# Mutations in a nanobody directed at an Arthrobacter SRPBCC domain-containing protein

Target sequence: MGNISETLYRTLIACPSERVWAELTATGVPRPWMWDSTLSGPLSEGSTYTMAYDGEDLISGTVLAVEQPVRLALTFNPQWNGTVATESPGVLEYTLEHAGEGCELTVRITGLYGASAISVDHDTPGIYAGLKAMLESFPVA

Starting nanobody (VHH) sequence: QLQLVESGGGLVQAGGSMRLSCAASRNISGFAMGWHRQAPGKQRELVAKIAGDKPTYADSVKGRFTISRDNTKNTVYLQMNSLKVEDTAVYYCAAESGYLEDTYWGQGTQVTVSS

This is the structural model for those sequences.
């Protein structure tokens, strides 16, 4: 059985890339588009981060690259159960491109194998479609 | 603690249309949303599912049913057209997450199609 290695999701958001970036990188607050999870950490290159749901880590990792507002790359260590916590980590990459007055968001998650890859591939469309819907319904001036 | 509440069910003549709604108690972003149905004495079956913007349908309802979502209202809809007697069932709204490894269910709404 070959390795499962890539989830790719792309969507156009009717919102400037700077606003999309601010939402993707918001720390210390619940993020409605991801089950009210909280992103913690300074989000600077080489720093560690966590995404927590209900006080428990879903994902942890290290910040690989921060190219505001166009690219964020993170290692992606699944934590949401004992099985996925033993699996090899992956990489989560956000790429943001201007598209007219909006932003094309590309979400790319690579390097996962096994149960974590299945869960990520299942949930990724819903998570980022939710981000799109939130940003397009409640634009921030 | 996501809670789902279905509405819009009832009695409808064969060939008619009906729209079901599923109101969620919190933001449904991040979930794959679906409708399932269970006829008396049968197992619950998937009718329609929407993950992101991509719907999928059971073969028995393709071309007749449409699933949609409005994340601003935390609501999922099932538009049912060209209804048949065999569509009679309790219809359940479901929310699924692979990260949370959980499926949340509503209590269901009865749809009865009379000939």
């Amino acid at each position: 059985m070959g390795n499962i290695s890539e989830t790719l999701y792309r969507t156009l958001i009717a919102c400037p890339s700077e606003r999309v970036w601010a939402e993707l990188t918001a720390t210390g607050v619940p993020r409605p588009w991801m089950w009210d999870s909280t992103l913690s950490g300074p989000l600077s290159e080489g720093s560690t981060y966590t995404m927590a749901y209900d006080g428990e880590d879903l994902i942890s990792g290290t910040v690989l690259a921060v190219e505001q507002p166009v690219r964020l790359a993170l290692t992606f260590n699944p934590q949401w159960n004992g099985t996925v916590a033993t699996e090899s980590p992956g990489v989560l990459e956000y790429t943001l491109e201007h598209a007219g007055e909006g932003c094309e968001l590309t979400v790319r998650i690579t390097g996962l194998y096994g149960a974590s890859a299945i869960s990520v591939d299942h949930d990724t469309p819903g998570i980022y479609a939710g981000l799109k819907a939130m940003l397009e319904s409640f634009p921030v001036a | 603690q996501l809670q789902l509440v279905e509405s819009g069910g009832g009695l409808v003549q064969a060939g008619g249309s009906m729209r079901l709604s599923c109101a969620a108690s919190r933001n449904i972003s991040g979930f794959a949303m679906g409708w399932h149905r269970q006829a008396p004495g049968k197992q619950r079956e998937l009718v329609a599912k929407i993950a992101g913007d991509k719907p999928t349908y059971a073969d028995s309802v393709k071309g007749r049913f449409t699933i949609s979502r409005d994340n601003t209202k935390n609501t999922v809809y099932l538009q049912m057209n060209s209804l048949k007697v065999e569509d009679t069932a309790v219809y359940y709204c479901a929310a699924e997450s692979g990260y949370l490894e959980d499926t949340y269910w509503g209590q269901g709404t009865q749809v009865t199609v009379s000939s």

The site on the SRPBCC protein combined a helical stretch, including Ser119, His122, Asp123 and Gly126, with loop residues such as Trp35, Trp80 and Asn81 and nearby strands. The nanobody engaged it mainly through CDR1 and CDR3. All structures and binding effects described here were computed, not measured. Each variant was made from and compared with the incumbent, the best design up to that point. Mutated residues always belonged to the nanobody.

## G30Y

Gly30 in CDR1, whose backbone hydrogen-bonded to that of target Gly126, became tyrosine. This was predicted to diminish binding greatly. The variant could not be placed reliably, perhaps because the closely approaching backbones left no room for a ring.

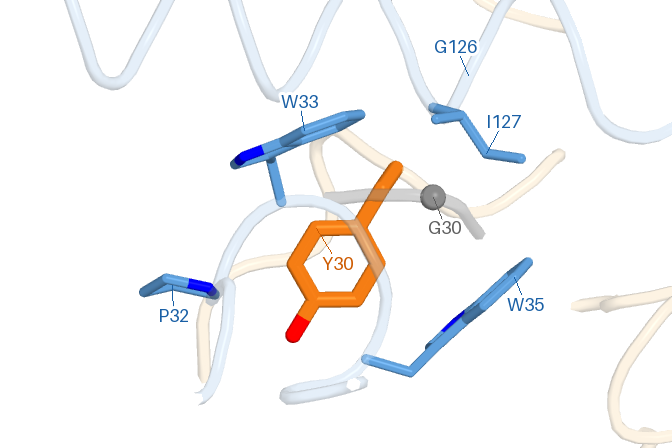
G30Y, with the old residue in gray, the new in orange, and target residues including Trp35 and Gly126 in blue. Each close-up shows one of several predicted models, with close polar atoms joined by dashes; the text counts only contacts that most of the models share.

## S97V+Y99R

In CDR3, valine replaced Ser97, which touched target Trp35 and hydrogen-bonded to Asp123, while arginine replaced Tyr99, which sat among target Trp35, Ile59, Phe76, Trp80, Val120 and Ile127. Predicted binding diminished sharply. No dependable arrangement emerged; a lost hydroxyl or a charge in that hydrophobic pocket could have been responsible.

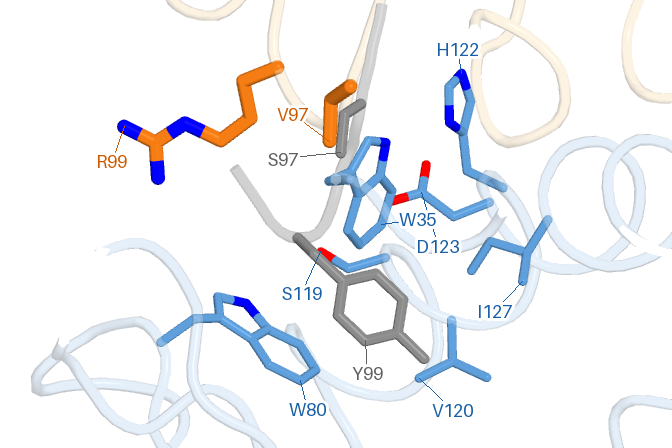
S97V+Y99R overlaid on the incumbent's pose, near target Trp35, Trp80 and Asp123.

## S97R

Ser97 alone, beside target Trp35 and Asp123, was changed to arginine. The mutation was predicted to diminish binding severely, and the geometry became uncertain. Although arginine can pair with aspartate, it was probably too long for this space.

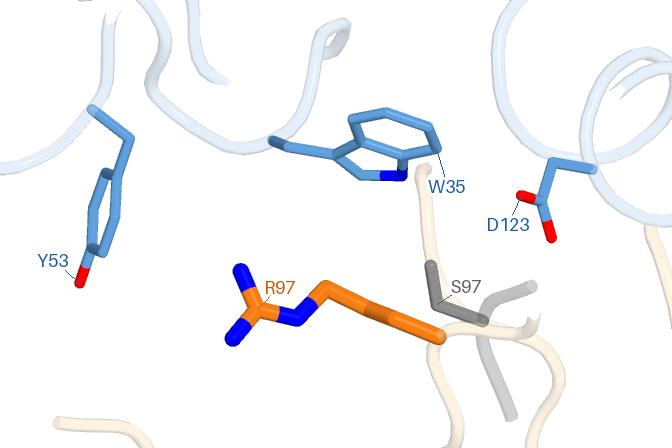
S97R with target Trp35, Tyr53 and Asp123.

## S97H

Histidine replaced Ser97, the hydrogen-bond partner of target Asp123. Computed binding diminished, though less than with arginine. Again the complex was poorly defined, suggesting that a polar ring could not stand in for a compact hydroxyl.

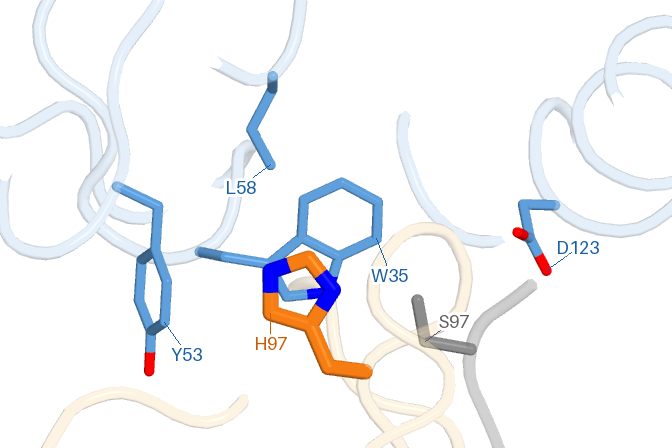
S97H with target Trp35, Tyr53, Leu58 and Asp123.

## S97A+Y99D

Ser97, bonded to target Asp123, became alanine, and the pocket residue Tyr99 became aspartate. Together they were predicted to diminish binding greatly, leaving no credible binding mode. Removing the hydroxyl and burying a carboxylate near target Asp123 were both plausible costs.

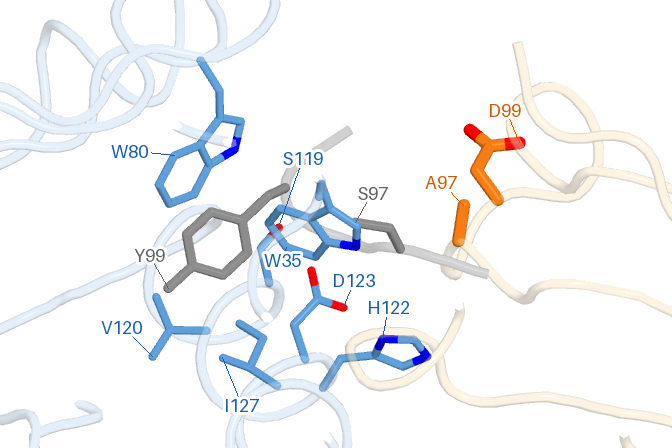
S97A+Y99D overlaid on the incumbent's pose, near target Trp35, Val120 and Asp123.

## G30N+S97Y

Asparagine replaced Gly30, next to target Gly126, and tyrosine replaced Ser97, next to target Trp35 and Asp123. Modelled binding diminished steeply. The nanobody's placement was unresolved, consistent with crowding at either position.

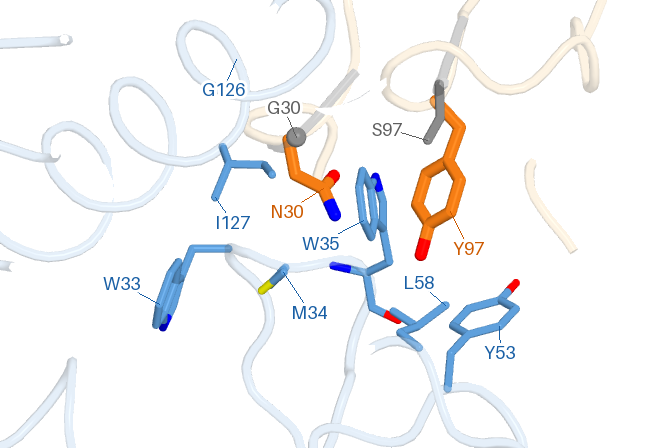
G30N+S97Y overlaid on the incumbent's pose, near target Trp35, Tyr53 and Gly126.

## Y99L

Tyr99, which filled the hydrophobic pocket and bonded through its backbone to target Asp123, became leucine. This was predicted to boost binding, and the variant became the incumbent. Leu99 kept that bond and the packing against target Trp35, Trp80, Ser119, Val120 and Asp123, but no longer reached Ile59, Phe76 or Ile127. A smaller nonpolar side chain may have fitted more easily, although the contacts alone did not explain the gain.

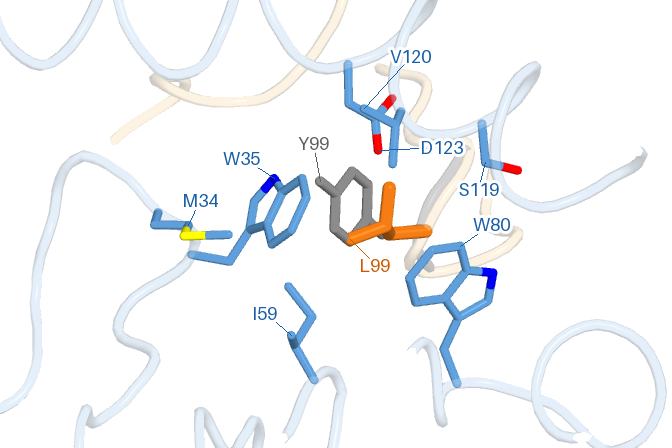
Y99L with target Trp35, Ile59, Trp80, Val120 and Asp123.

## S97L+G98N

Leucine replaced Ser97 beside target Trp35, and asparagine replaced Gly98, whose backbone bonded to target Ser119 and Asp123. The pair was predicted to diminish binding markedly. No trustworthy complex was obtained; the result resembled other Ser97 replacements, but neither mutation was tested alone.

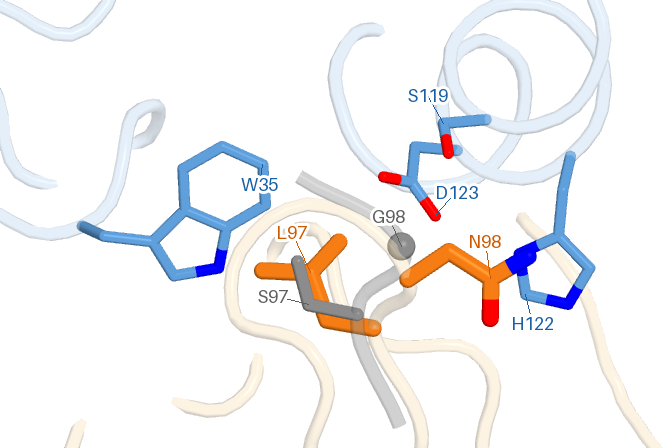
S97L+G98N with target Trp35, Ser119, His122 and Asp123.

## F31Y

Phe31 in CDR1, resting against target Trp35, became tyrosine. The added hydroxyl boosted predicted binding and was carried forward with Leu99. Tyr31 lay against the same tryptophan, so no new contact explained the gain; a more polar ring edge may have suited its surroundings.

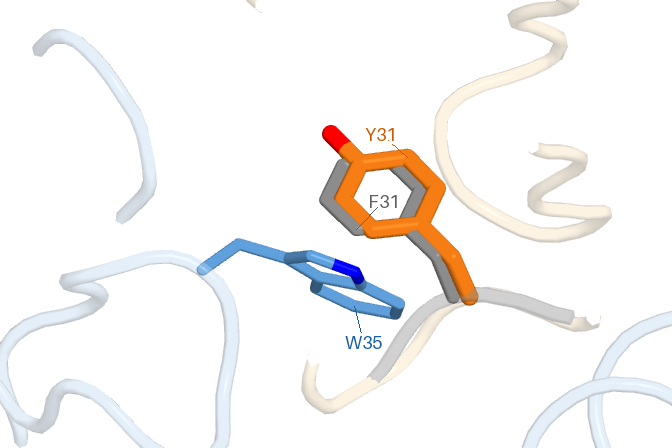
F31Y with target Trp35.

## L99Y

Leu99, touching target Trp35, Trp80, Ser119 and Val120, was returned to tyrosine with Tyr31 now present. The reversion was predicted to diminish binding, so leucine stayed. Tyrosine regained target Ile59, Phe76 and Ile127 but lost Ser119, and a backbone hydrogen bond that the incumbent's Gly30 made to target Trp35 disappeared. Filling more of the pocket may have compromised the fit of CDR1.

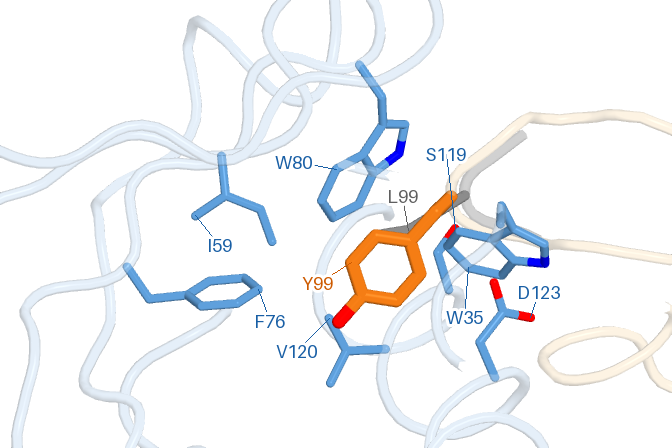
L99Y with target Trp35, Ile59, Phe76 and Trp80.

## L99W+L100F

The pocket residue Leu99 became tryptophan, and Leu100, lying against target Trp35, Tyr53 and Leu58, became phenylalanine. Computed binding diminished greatly, and no clear docking geometry remained. The adjacent aromatic rings may have overfilled the site.

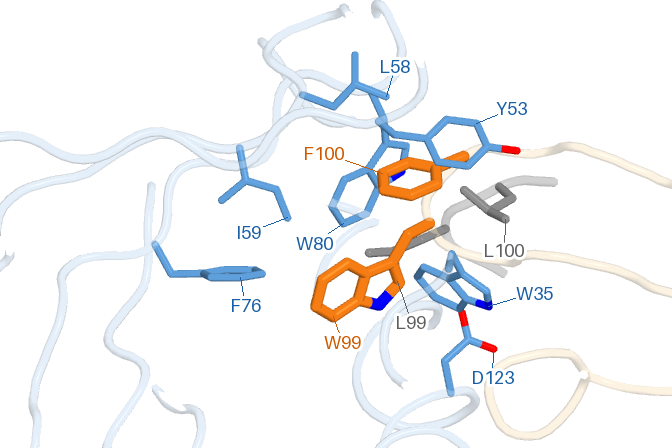
L99W+L100F with target Trp35, Tyr53, Leu58 and Trp80.

## S97N+E101L

Ser97 and Glu101, hydrogen-bonded to target Asp123 and Asn81 respectively, became asparagine and leucine. This combination was predicted to diminish binding strongly. Its contacts could not be assigned with confidence, but either polar interaction might have been disrupted.

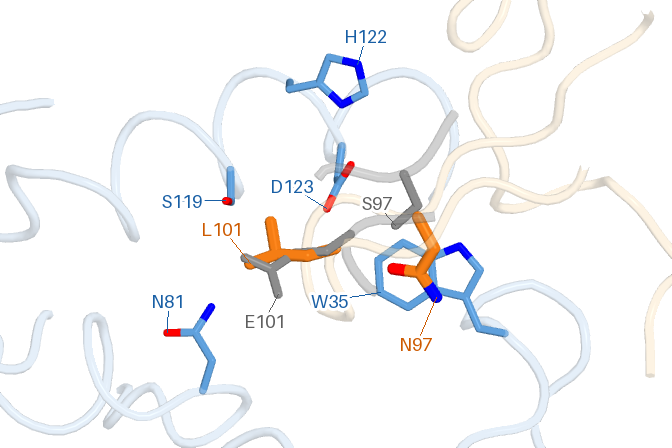
S97N+E101L with target Trp35, Asn81 and Asp123.

## D53E+G98H

Asp53 in CDR2, which grazed target Tyr9, became glutamate, and Gly98, bonded through its backbone to target Ser119 and Asp123, became histidine. The pair was predicted to boost binding, and both were retained. Glu53 only brushed target Tyr9 and Lys132, whereas His98 packed against target Ser119 and His122 and kept the Asp123 bond. Nanobody Glu96 gained packing and a hydrogen bond with target His122, while nanobody Asn27 left target Pro32. Fuller coverage of the helix was a likely cause, although the mutations were not separated.

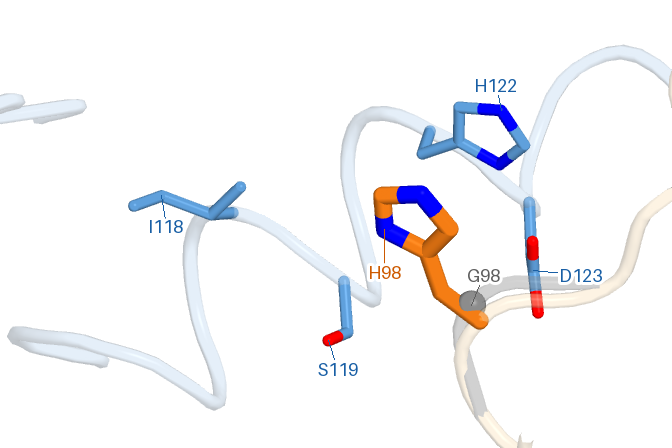
G98H with target Ile118, Ser119, His122 and Asp123.

## L100F

Leu100, against target Trp35, Tyr53 and Leu58, was changed to phenylalanine on its own. Predicted binding diminished sharply. The ring kept those partners, and nanobody Asn27 and His98 even gained contacts. However, nanobody Lys49, Ser97 and Leu99 lost interactions with target His122, Trp35 and Ser119, respectively, suggesting that the extra bulk shifted the interface.

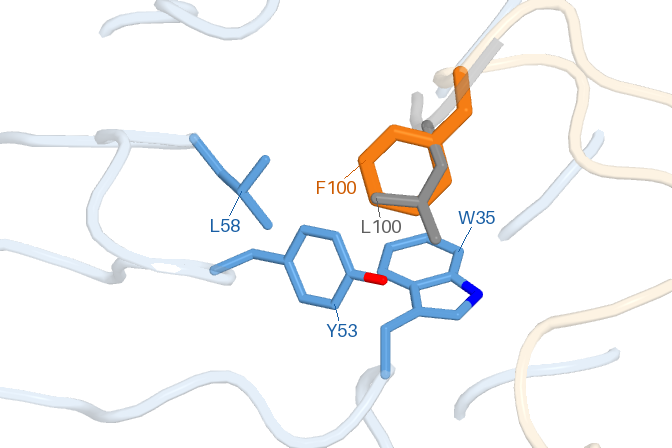
L100F with target Trp35, Tyr53 and Leu58.

## G52A

Gly52 in CDR2, in marginal contact with target Pro125, Gly126 and Ala129, became alanine. One methyl group was predicted to diminish binding greatly. Ala52 pressed on target Pro125 and, despite gains at nanobody Asn27 and His98, nanobody Lys49 and Glu96 both lost their bonds to target His122. The methyl may have wedged CDR2 away from the helix.

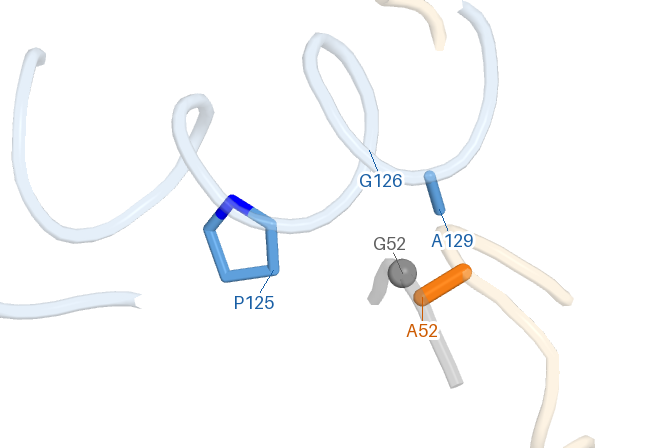
G52A with target Pro125, Gly126 and Ala129.

## S29A+L99Y

Ser29 in CDR1, by then against target Trp33, became alanine, and Leu99 in the hydrophobic pocket became tyrosine. Together they boosted predicted binding, giving a new incumbent. Ala29 touched target Trp33 and Gly130, and Tyr99 extended to target Met34, Ile59 and Ile127. Nanobody Asn27 and His98 gained hydrogen bonds to the target's Pro32 backbone and Ser119, respectively, although nanobody Gly30 again lost its bond to target Trp35. Because L99Y alone had been unfavorable earlier, Ala29 or the intervening D53E+G98H may have accommodated tyrosine, or Ala29 may simply have outweighed its cost.

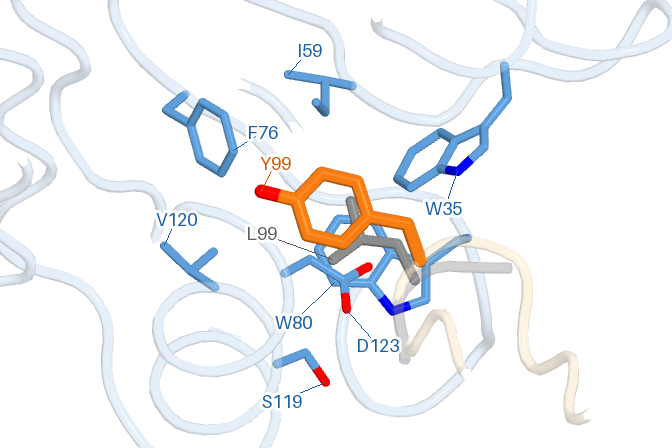
L99Y with target Trp35, Ile59, Trp80 and Val120.

## E96A

Glu96 in CDR3, which packed against and hydrogen-bonded to target His122, was shortened to alanine. This was predicted to diminish binding. Ala96 scarcely reached the histidine, implying that the longer polar side chain had contributed.

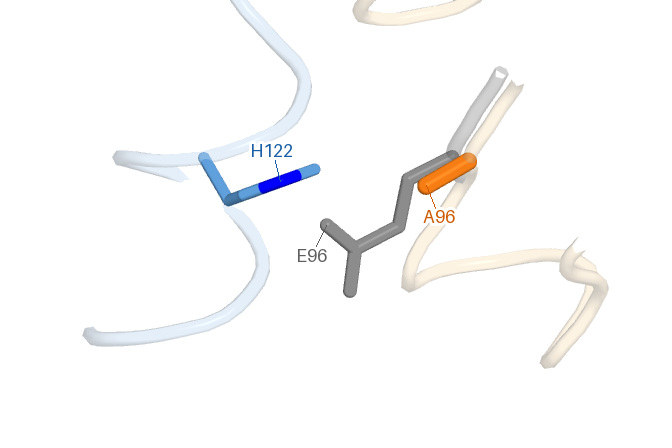
E96A with target His122.

## E101Y

Tyrosine replaced Glu101, which touched and hydrogen-bonded to target Asn81. Modelled binding diminished. Tyr101 found no persistent partner, and nanobody Leu100 lost target Leu58, so glutamate probably helped to hold this end of CDR3 in place.

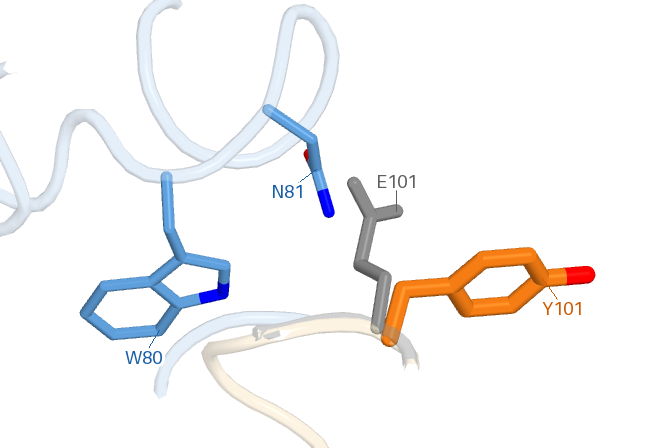
E101Y with target Trp80 and Asn81.

## S29A+F31Y+D53E+G98H

The best design overall carried these four mutations, with position 99 back at its original tyrosine. Relative to the start, they were predicted to boost binding greatly, and the interface was modelled with confidence.

Final sequence: QLQLVESGGGLVQAGGSMRLSCAASRNIAGYAMGWHRQAPGKQRELVAKIAGEKPTYADSVKGRFTISRDNTKNTVYLQMNSLKVEDTAVYYCAAESHYLEDTYWGQGTQVTVSS

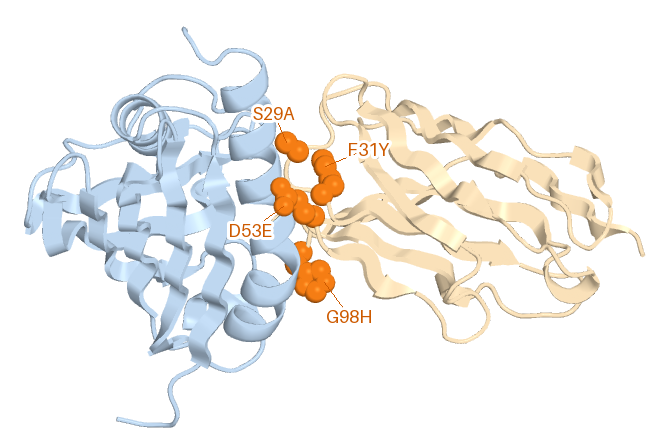
The final complex, with the target in pale blue, the nanobody in pale orange and side chains differing from the start as orange spheres.

The predictions favored a binder that surrounded target Trp35 with hydrophobic groups and made polar contacts along the helix. On the nanobody, this meant tyrosine at 31, leucine at 100 and, depending on context, leucine or tyrosine at 99. Ser97 and the backbone at 98 and 99 held target Asp123, while Lys49, Glu96 and His98 gathered around target His122, and Glu101 reached target Asn81. Ala29, Glu53 and His98 were supported only as members of pairs.

The predictions argued against enlarging nanobody Gly30, Gly52 or Ser97, placing phenylalanine at 100, or removing the glutamates at 96 and 101. Charged residues or tryptophan at 99 also fared poorly, though only alongside other mutations. Above all, they favored keeping residues small where the nanobody approached the helix closely.